# Substitutions in a minibinder against an Embleya NIPSNAP domain-containing protein

The target is a NIPSNAP domain-containing protein from Embleya, or possibly one domain of it.

Target sequence: MNTPASPASETVSILDHVTLTNDQVAWWLGQFHDRYLPGAQRRGMRLERVWRSPAGRDATTVHILWILPGIRAFYAMRGAAAADPEVAAFWAATDGYALERQRRALQPAEAGSGVSA

Starting minibinder: MKSLEELKKLLEKLAKNPDDKKLMSEFYHKLHDVYEDVSGIPELKIKIMGLDEAASEVPTSPNKKKIFKAMFKIYDKIEEILNS

Backbone model:
Amino acid sequence: MNTPASPASETVSILDHVTLTNDQVAWWLGQFHDRYLPGAQRRGMRLERVWRSPAGRDATTVHILWILPGIRAFYAMRGAAAADPEVAAFWAATDGYALERQRRALQPAEAGSGVSA
Amino acid sequence: MKSLEELKKLLEKLAKNPDDKKLMSEFYHKLHDVYEDVSGIPELKIKIMGLDEAASEVPTSPNKKKIFKAMFKIYDKIEEILNS
Repeated sequence: MNTPASPASETVSILDHVTLTNDQVAWWLGQFHDRYLPGAQRRGMRLERVWRSPAGRDATTVHILWILPGIRAFYAMRGAAAADPEVAAFWAATDGYALERQRRALQPAEAGSGVSA
Repeated sequence: MKSLEELKKLLEKLAKNPDDKKLMSEFYHKLHDVYEDVSGIPELKIKIMGLDEAASEVPTSPNKKKIFKAMFKIYDKIEEILNS
């Protein structure tokens, strides 16, 4: 599925990591694909990449990168997700067995930005 | 700024009813309004994204009171910068 890419300076990325015991990774990815992904796509989140990495001997972290075309789309997505009980239910179920989970919203870093801490 | 005043009122309501999904959705829409209103001030855009991130942690946090305390601090800093 090839949608036109937004200019990189305008995009907002979302990076998820979900750490699971090794025996749950395939099942969770199935649930993610079947239960979460269609709604996320309807809210404007484009799935860019999925990776996994070891998290010690017995666990795996799944990394998921989402792209939104701009800040307007990002906040529209946030509002729709917040209002949707199925979104909350999916992450609550995940939190019942995941070892840890984090989501970060990211914007491009620009050299020489005027950011003050 | 009218959008910032409205954001504060929504934050106060949300702090009293942190599990209200409609109210959280309204809060995100108002965050967008404020973001656009301060679009020429990069420092404020970053603080608004910090407020968004803190709000996103509320539904699953075991210590919602601590998160709201942090959110009000961010709000106060935004207001301080705009009034300086």

All structures and all effects on binding described here are computed rather than measured.

## 1. p.Tyr28Asp/p.Tyr35Asp/p.Ile46Trp

In the binder's second helix, Tyr28 lies against target Tyr75, Arg78, Gly79 and Ala82, while Tyr35 meets target Ile71 and Tyr75 and hydrogen-bonds to Gln107. Binder Ile46, in the third helix, has no stable contact. The predicted verdict on this variant is greatly reduced binding, and the starting design is kept. No reliable complex emerges, probably because short, charged aspartates cannot cover the surface that the two rings occupy.

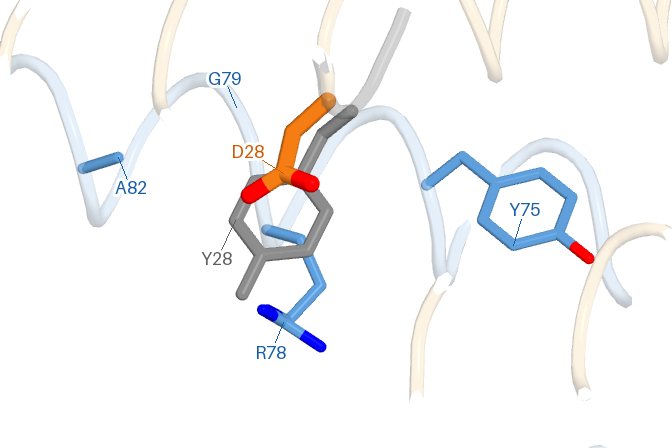
Close-up of p.Tyr28Asp, with the old side chain in gray, the new one in orange and target Tyr75, Arg78, Gly79 and Ala82 in blue. Dashes in these pictures mark polar contacts in a single prediction; the text goes by what most predictions agree on, which may be fewer bonds.

## 2. p.Ile46Leu/p.Lys47Glu/p.Ile48Met

Of these third-helix residues, Ile48 grazes target Tyr75 and the others make no lasting contact. The variant shows much weaker predicted binding and is discarded. Its placement on the target is uncertain, a loss that the sparse original contacts do not explain.

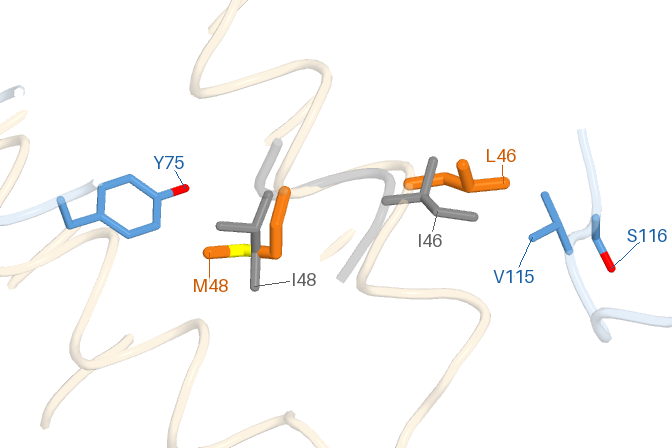
The p.Ile46Leu/p.Ile48Met substitutions, overlaid on the earlier pose, with target Tyr75, Val115 and Ser116.

## 3. p.Lys21Glu

Lys21, in the binder's second helix, rests on target Pro85. Should p.Lys21Glu be adopted, the target is expected to be held more weakly, so lysine stays. Glutamate still reaches Pro85, but binder Tyr28 loses its contact with target Tyr75. A negative charge may be unwelcome near target Asp84.

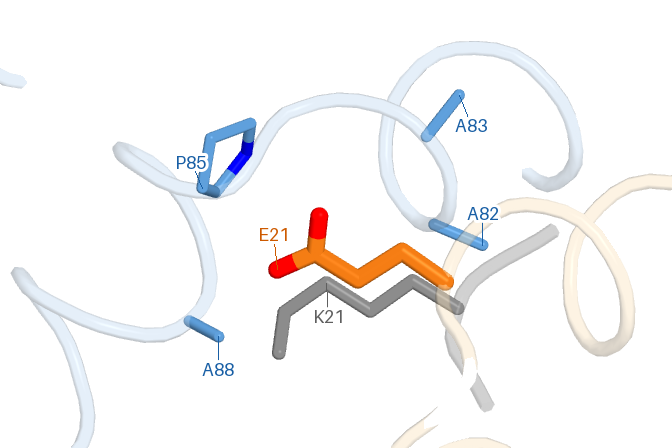
The p.Lys21Glu substitution beside target Ala82, Ala83, Pro85 and Ala88.

## 4. p.Ser25Asp/p.His32Leu/p.Tyr35Phe

Binder Ser25 hydrogen-bonds to the backbone of target Gly79, His32 lies against target Arg72 and Tyr75, and Tyr35 bonds to target Gln107. The bottom line is far poorer predicted binding, and the variant is dropped. It has no dependable bound arrangement. Both hydrogen bonds are plausibly lost, although the three effects cannot be separated.

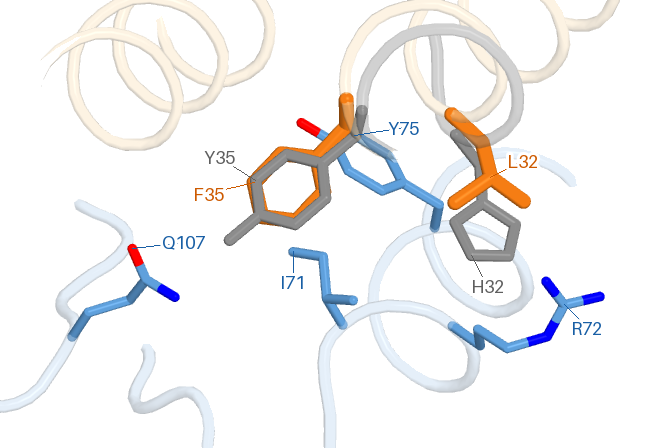
The p.His32Leu/p.Tyr35Phe substitutions with target Ile71, Arg72, Tyr75 and Gln107.

## 5. p.Glu43Asp/p.Ile48Glu/p.Thr60Ile

Along the binder's third helix, Glu43 has no stable contact, Ile48 brushes target Tyr75, and Thr60 just reaches target Asp95 and Arg101. The computed verdict is sharply reduced binding, so the starting design stands. The new contacts cannot be assigned. A charge beside an aromatic ring and a hydrocarbon beside charged residues may both be mismatches.

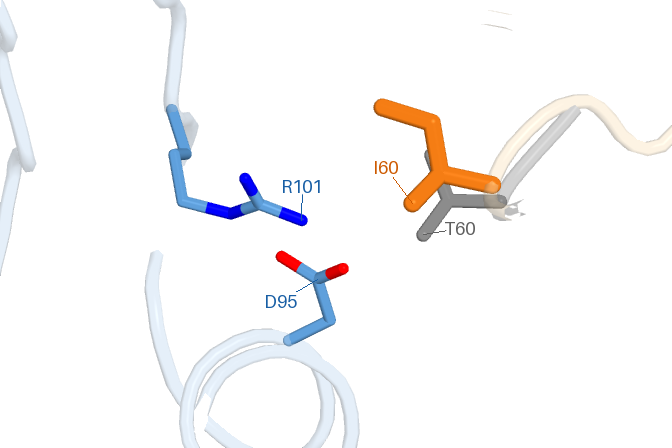
The p.Thr60Ile substitution, overlaid on the earlier pose, with target Asp95 and Arg101.

## 6. p.Ser25Asn/p.Tyr28Phe/p.Lys47Tyr

Binder Ser25 and Tyr28 both sit against the target helix around Gly79, whereas Lys47 has no steady partner on the target. This variant shows greatly reduced binding in the prediction and is set aside. No clear binding mode is found. Asparagine may fit poorly where serine approaches the target backbone, but that substitution is not tested alone.

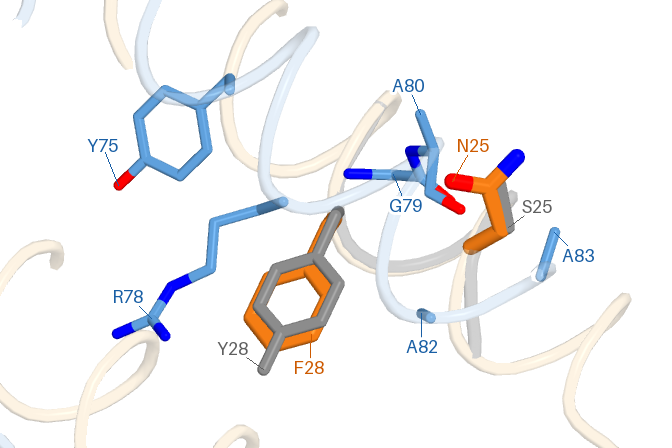
The p.Ser25Asn/p.Tyr28Phe substitutions, overlaid on the earlier pose, with target Tyr75, Arg78, Gly79 and Ala82.

## 7. p.Asp52Tyr

Asp52, in the binder's third helix, touches target Phe74 and Tyr75 and forms a salt bridge with Arg78. Should tyrosine replace it, the target is predicted to be held far more weakly, so aspartate remains. This single substitution leaves no credible complex, suggesting that the site needs the negative charge, a compact side chain, or both.

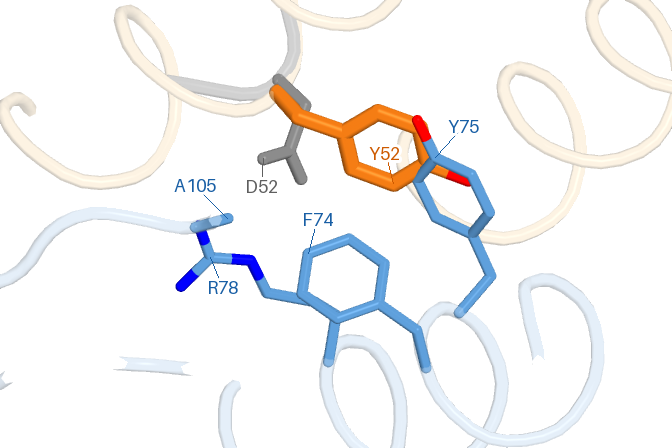
The p.Asp52Tyr substitution, overlaid on the earlier pose, with target Phe74, Tyr75, Arg78 and Ala105.

## 8. p.Ser25Ala/p.His32Arg/p.Glu53Gly

Binder Ser25 bonds to target Gly79, His32 meets target Arg72 and Tyr75, and Glu53 forms a salt bridge with target Arg104. The net result is much poorer computed binding, and none of the substitutions is retained. The bound geometry is unresolved. Alanine and glycine cannot supply the original polar interactions, and the new arginine may repel target Arg72.

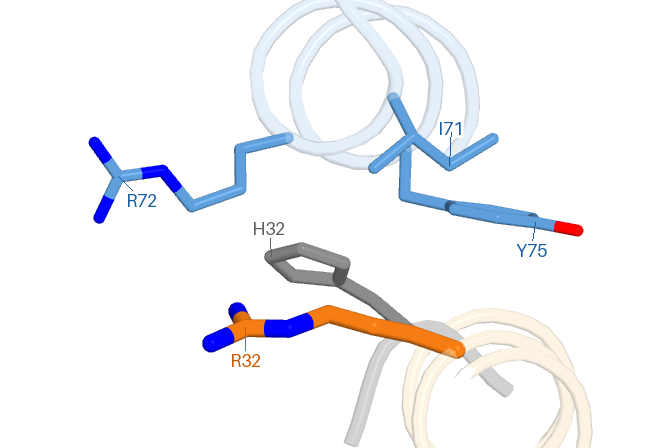
The p.His32Arg substitution with target Ile71, Arg72 and Tyr75.

## 9. p.Lys21Ile

Binder Lys21, which contacts target Pro85, becomes a branched hydrophobic residue. The verdict on p.Lys21Ile is a large predicted loss of binding, and lysine is kept. The variant cannot be placed reliably. Together with the glutamate result, this suggests that positive charge matters more here than hydrophobic contact with the proline.

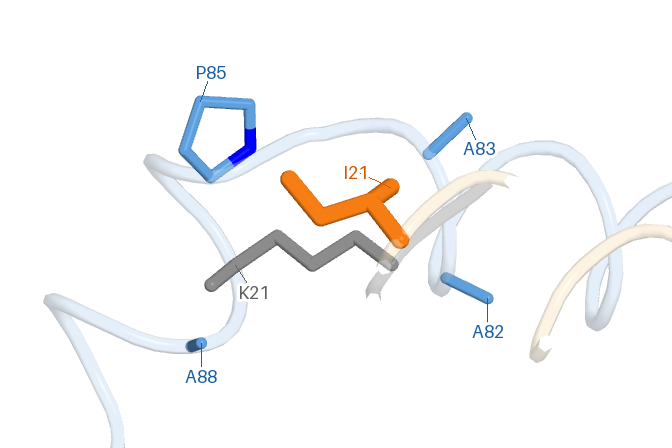
The p.Lys21Ile substitution beside target Ala82, Ala83, Pro85 and Ala88.

## 10. p.Tyr35Val/p.Met49Tyr/p.Asp52Met

Between them, binder Tyr35 and Met49 cover target Ile71, Phe74, Tyr75 and Gln107, while Asp52 pairs with target Arg78. The variant shows far weaker modelled binding and is rejected. It yields no trustworthy complex. Removing the salt bridge is one likely cause, as in variant 7, and altered hydrophobic packing may add to it.

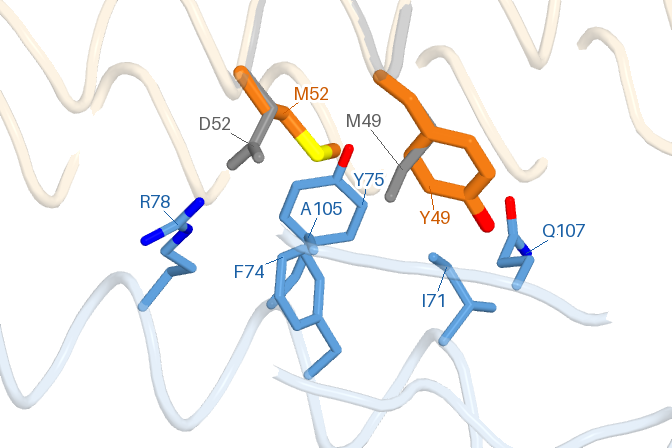
The p.Met49Tyr/p.Asp52Met substitutions, overlaid on the earlier pose, with target Ile71, Phe74, Tyr75 and Arg78.

## 11. p.Tyr28His/p.His32Phe/p.Ser56Ala

Binder Tyr28 spans target Tyr75, Arg78, Gly79 and Ala82, His32 meets target Arg72 and Tyr75, and Ser56 grazes target Arg78. Should these substitutions be adopted, the target is expected to be held far more tightly, and this becomes the best design so far.

His28 confines itself to target Arg78, against which binder Ala56 and Asp52 now also pack. Phe32 adds target Ile71 to the histidine's contacts, and binder Thr60 gains target Trp91 and Ala92. Closer enclosure of Arg78 and better nonpolar coverage of Ile71 may explain the gain, but no single substitution can take the credit.

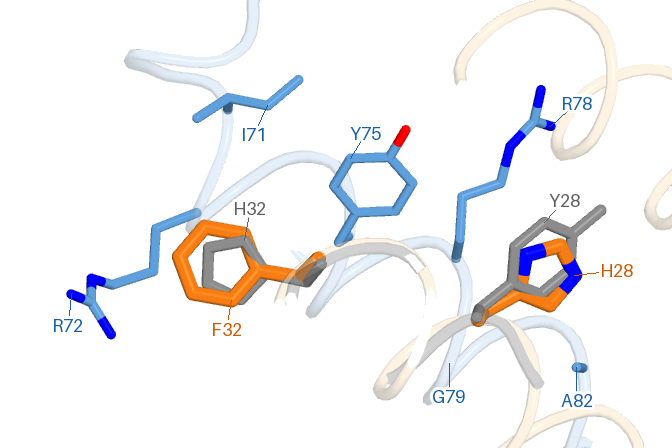
The p.Tyr28His/p.His32Phe substitutions with target Ile71, Arg72, Tyr75 and Arg78.

## 12. p.Lys21Arg

In the new background, binder Lys21 touches target Ala83 and Pro85. The bottom line on p.Lys21Arg is improved predicted binding, and it is carried forward. Arginine has the same partners, so contacts alone do not explain the gain. Its broader positive group may complement nearby target Asp84, although no salt bridge is seen.

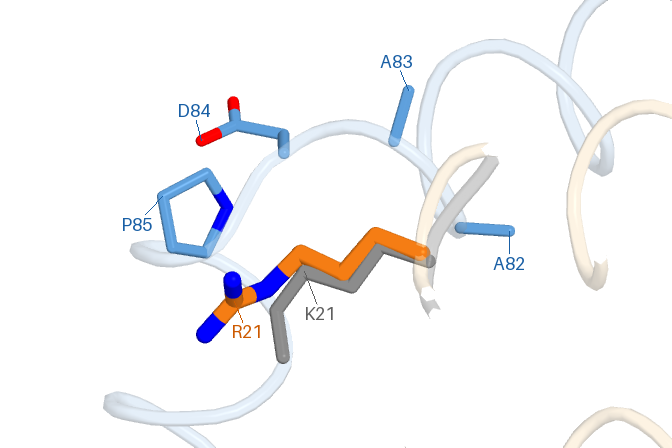
The p.Lys21Arg substitution beside target Ala82, Ala83, Asp84 and Pro85.

## 13. p.Arg21Trp

Tryptophan replaces the binder arginine lying against target Ala83 and Pro85. The predicted verdict is greatly reduced binding, so Arg21 stays. No well-defined complex results. The bulky, neutral ring presumably fails to meet this position's preference for a flexible, positive side chain.

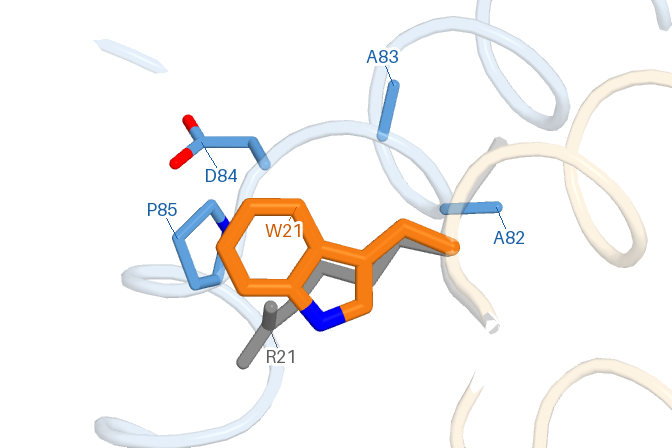
The p.Arg21Trp substitution beside target Ala82, Ala83, Asp84 and Pro85.

## 14. p.Tyr35Phe/p.Met49Phe/p.Thr60Asp

Binder Tyr35 hydrogen-bonds to target Gln107, Met49 covers target Ile71, Phe74 and Tyr75, and Thr60 touches target Trp91 and bonds to Arg101. This variant shows much lower predicted affinity and is not kept.

Phe35 retains target Ile71 and Tyr75 but lacks the hydrogen bond, and Phe49 exchanges target Tyr75 for Ala105 and Gln107. Asp60 forms a salt bridge with target Arg101 but lies close to target Asp95, where repulsion may offset the benefit. Any of these changes could contribute to the loss.

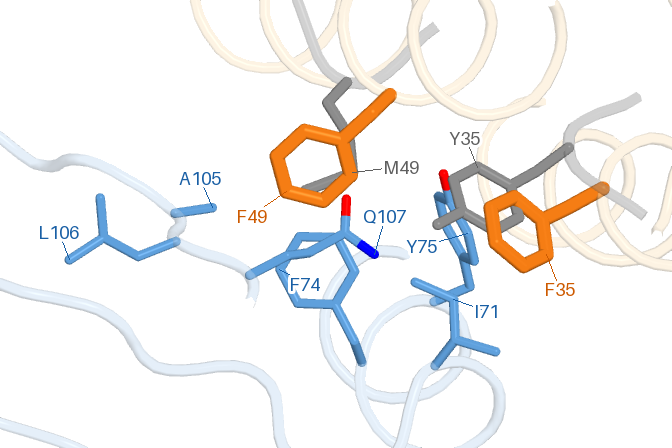
The p.Tyr35Phe/p.Met49Phe substitutions with target Ile71, Phe74, Tyr75, Ala105 and Gln107.

## 15. p.Phe32Leu/p.Ile48Val/p.Glu57Lys

Binder Phe32 covers target Ile71, Arg72 and Tyr75, Ile48 skims that same tyrosine, and Glu57 has no persistent contact. With these substitutions adopted, the target is predicted to be held more tightly, making this the best design so far. All three positions keep their previous contact patterns, which leaves the gain unexplained. Leucine's ability to reach the same partners does suggest that position 32 needs no aromatic ring.

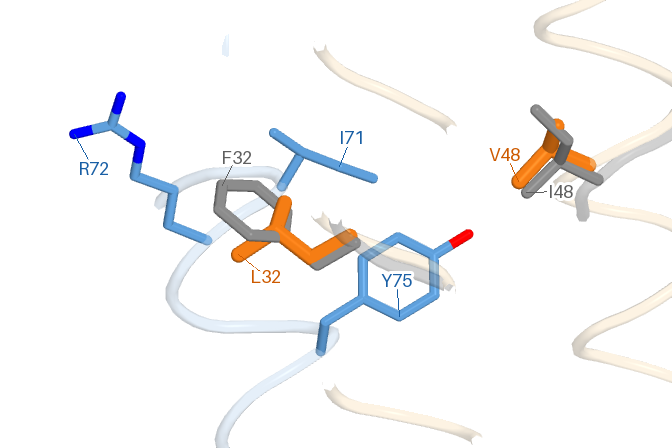
The p.Phe32Leu/p.Ile48Val substitutions with target Ile71, Arg72 and Tyr75.

## 16. p.His28Tyr/p.His29Gly/p.Leu32Asp

Binder His28 rests on target Arg78, His29 on target Gly79, and Leu32 on target Ile71, Arg72 and Tyr75. The net result is far poorer modelled binding, and the variant is discarded.

Tyr28 adds target Gly79 and Ala82, but Gly29 makes no lasting contact, and Asp32 gives up target Ile71 while forming a salt bridge with Arg72. Binder Met49, Asp52 and Thr60 lose packing against target Tyr75, Arg78 and Trp91, respectively. The new charge pair apparently cannot repay these losses, and glycine may also loosen the helix.

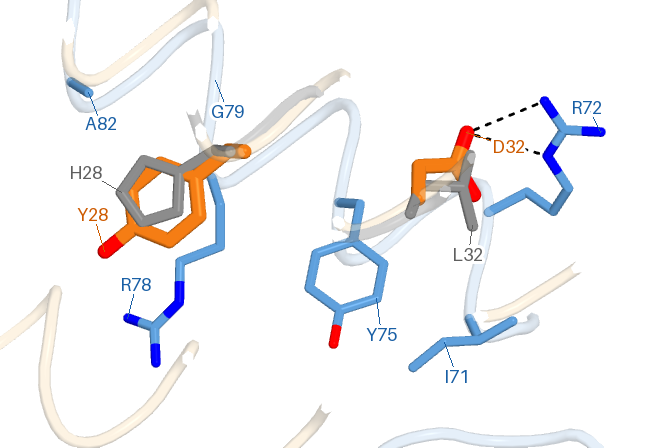
The p.His28Tyr/p.Leu32Asp substitutions with target Ile71, Arg72, Tyr75 and Arg78.

## 17. p.Ser25Phe/p.Leu32Phe/p.Glu53Asp

Binder Ser25 bonds to the backbone of target Gly79, Leu32 covers target Ile71, Arg72 and Tyr75, and Glu53 pairs with target Arg104. The computed verdict is greatly reduced binding, so the substitutions are not adopted.

Phe25 touches target Gly79 and Ala83 without the hydrogen bond, Phe32 keeps leucine's partners, and the shorter Asp53 switches to target Arg78. Binder His28 replaces His29 against target Gly79, and binder Glu36 loses its salt bridge with target Arg72. The lost polar interactions probably outweigh the added packing.

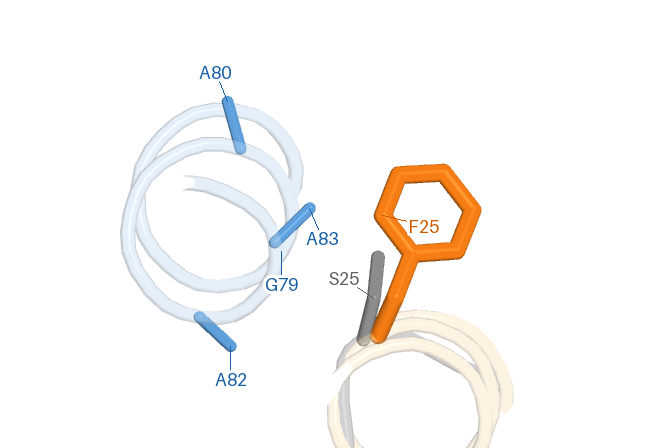
The p.Ser25Phe substitution with target Gly79, Ala80, Ala82 and Ala83.

## The final design and the target's preferences

The best design overall is variant 15, which is predicted to bind far better than the starting design. It carries p.Lys21Arg/p.Tyr28His/p.His32Leu/p.Ile48Val/p.Ser56Ala/p.Glu57Lys, and its interface is modelled with confidence.

Final sequence: MKSLEELKKLLEKLAKNPDDRKLMSEFHHKLLDVYEDVSGIPELKIKVMGLDEAAAKVPTSPNKKKIFKAMFKIYDKIEEILNS

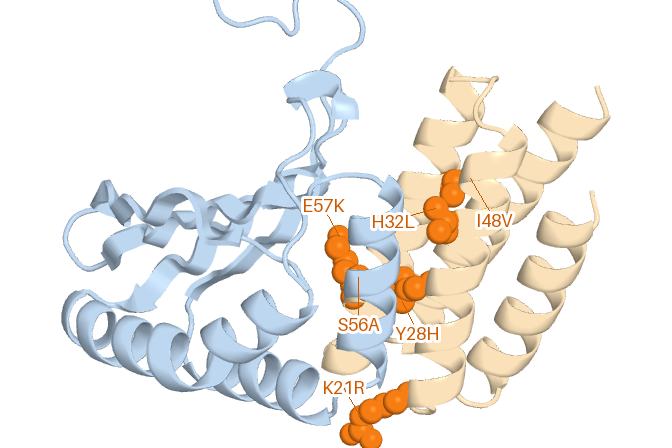
The final complex, with the target in pale blue, the binder in pale orange and side chains that differ from the start as orange spheres.

The predictions favor a binder whose second and third helices cover target Ile71, Phe74 and Tyr75 with largely nonpolar side chains: Leu31, Leu32, Tyr35 and Met49. Around target Arg78, they favor binder Asp52 together with histidine at 28 and alanine at 56. The acidic binder residues Glu36 and Glu53 pair with target Arg72 and Arg104. The hydroxyl-bearing Ser25, Tyr35 and Thr60 supply hydrogen bonds to the target's Gly79 backbone, Gln107 and Arg101, respectively. Beside target Ala83 and Pro85, position 21 does best with a positive residue, preferably arginine.

Single substitutions give the firmest warnings, against acidic or hydrophobic residues at 21 and tyrosine at 52. With less certainty, the combined variants argue against replacing Ser25 or Tyr35, shortening Glu53, or placing a charge at 32, an aromatic ring at 49 or glycine within the contacting helices.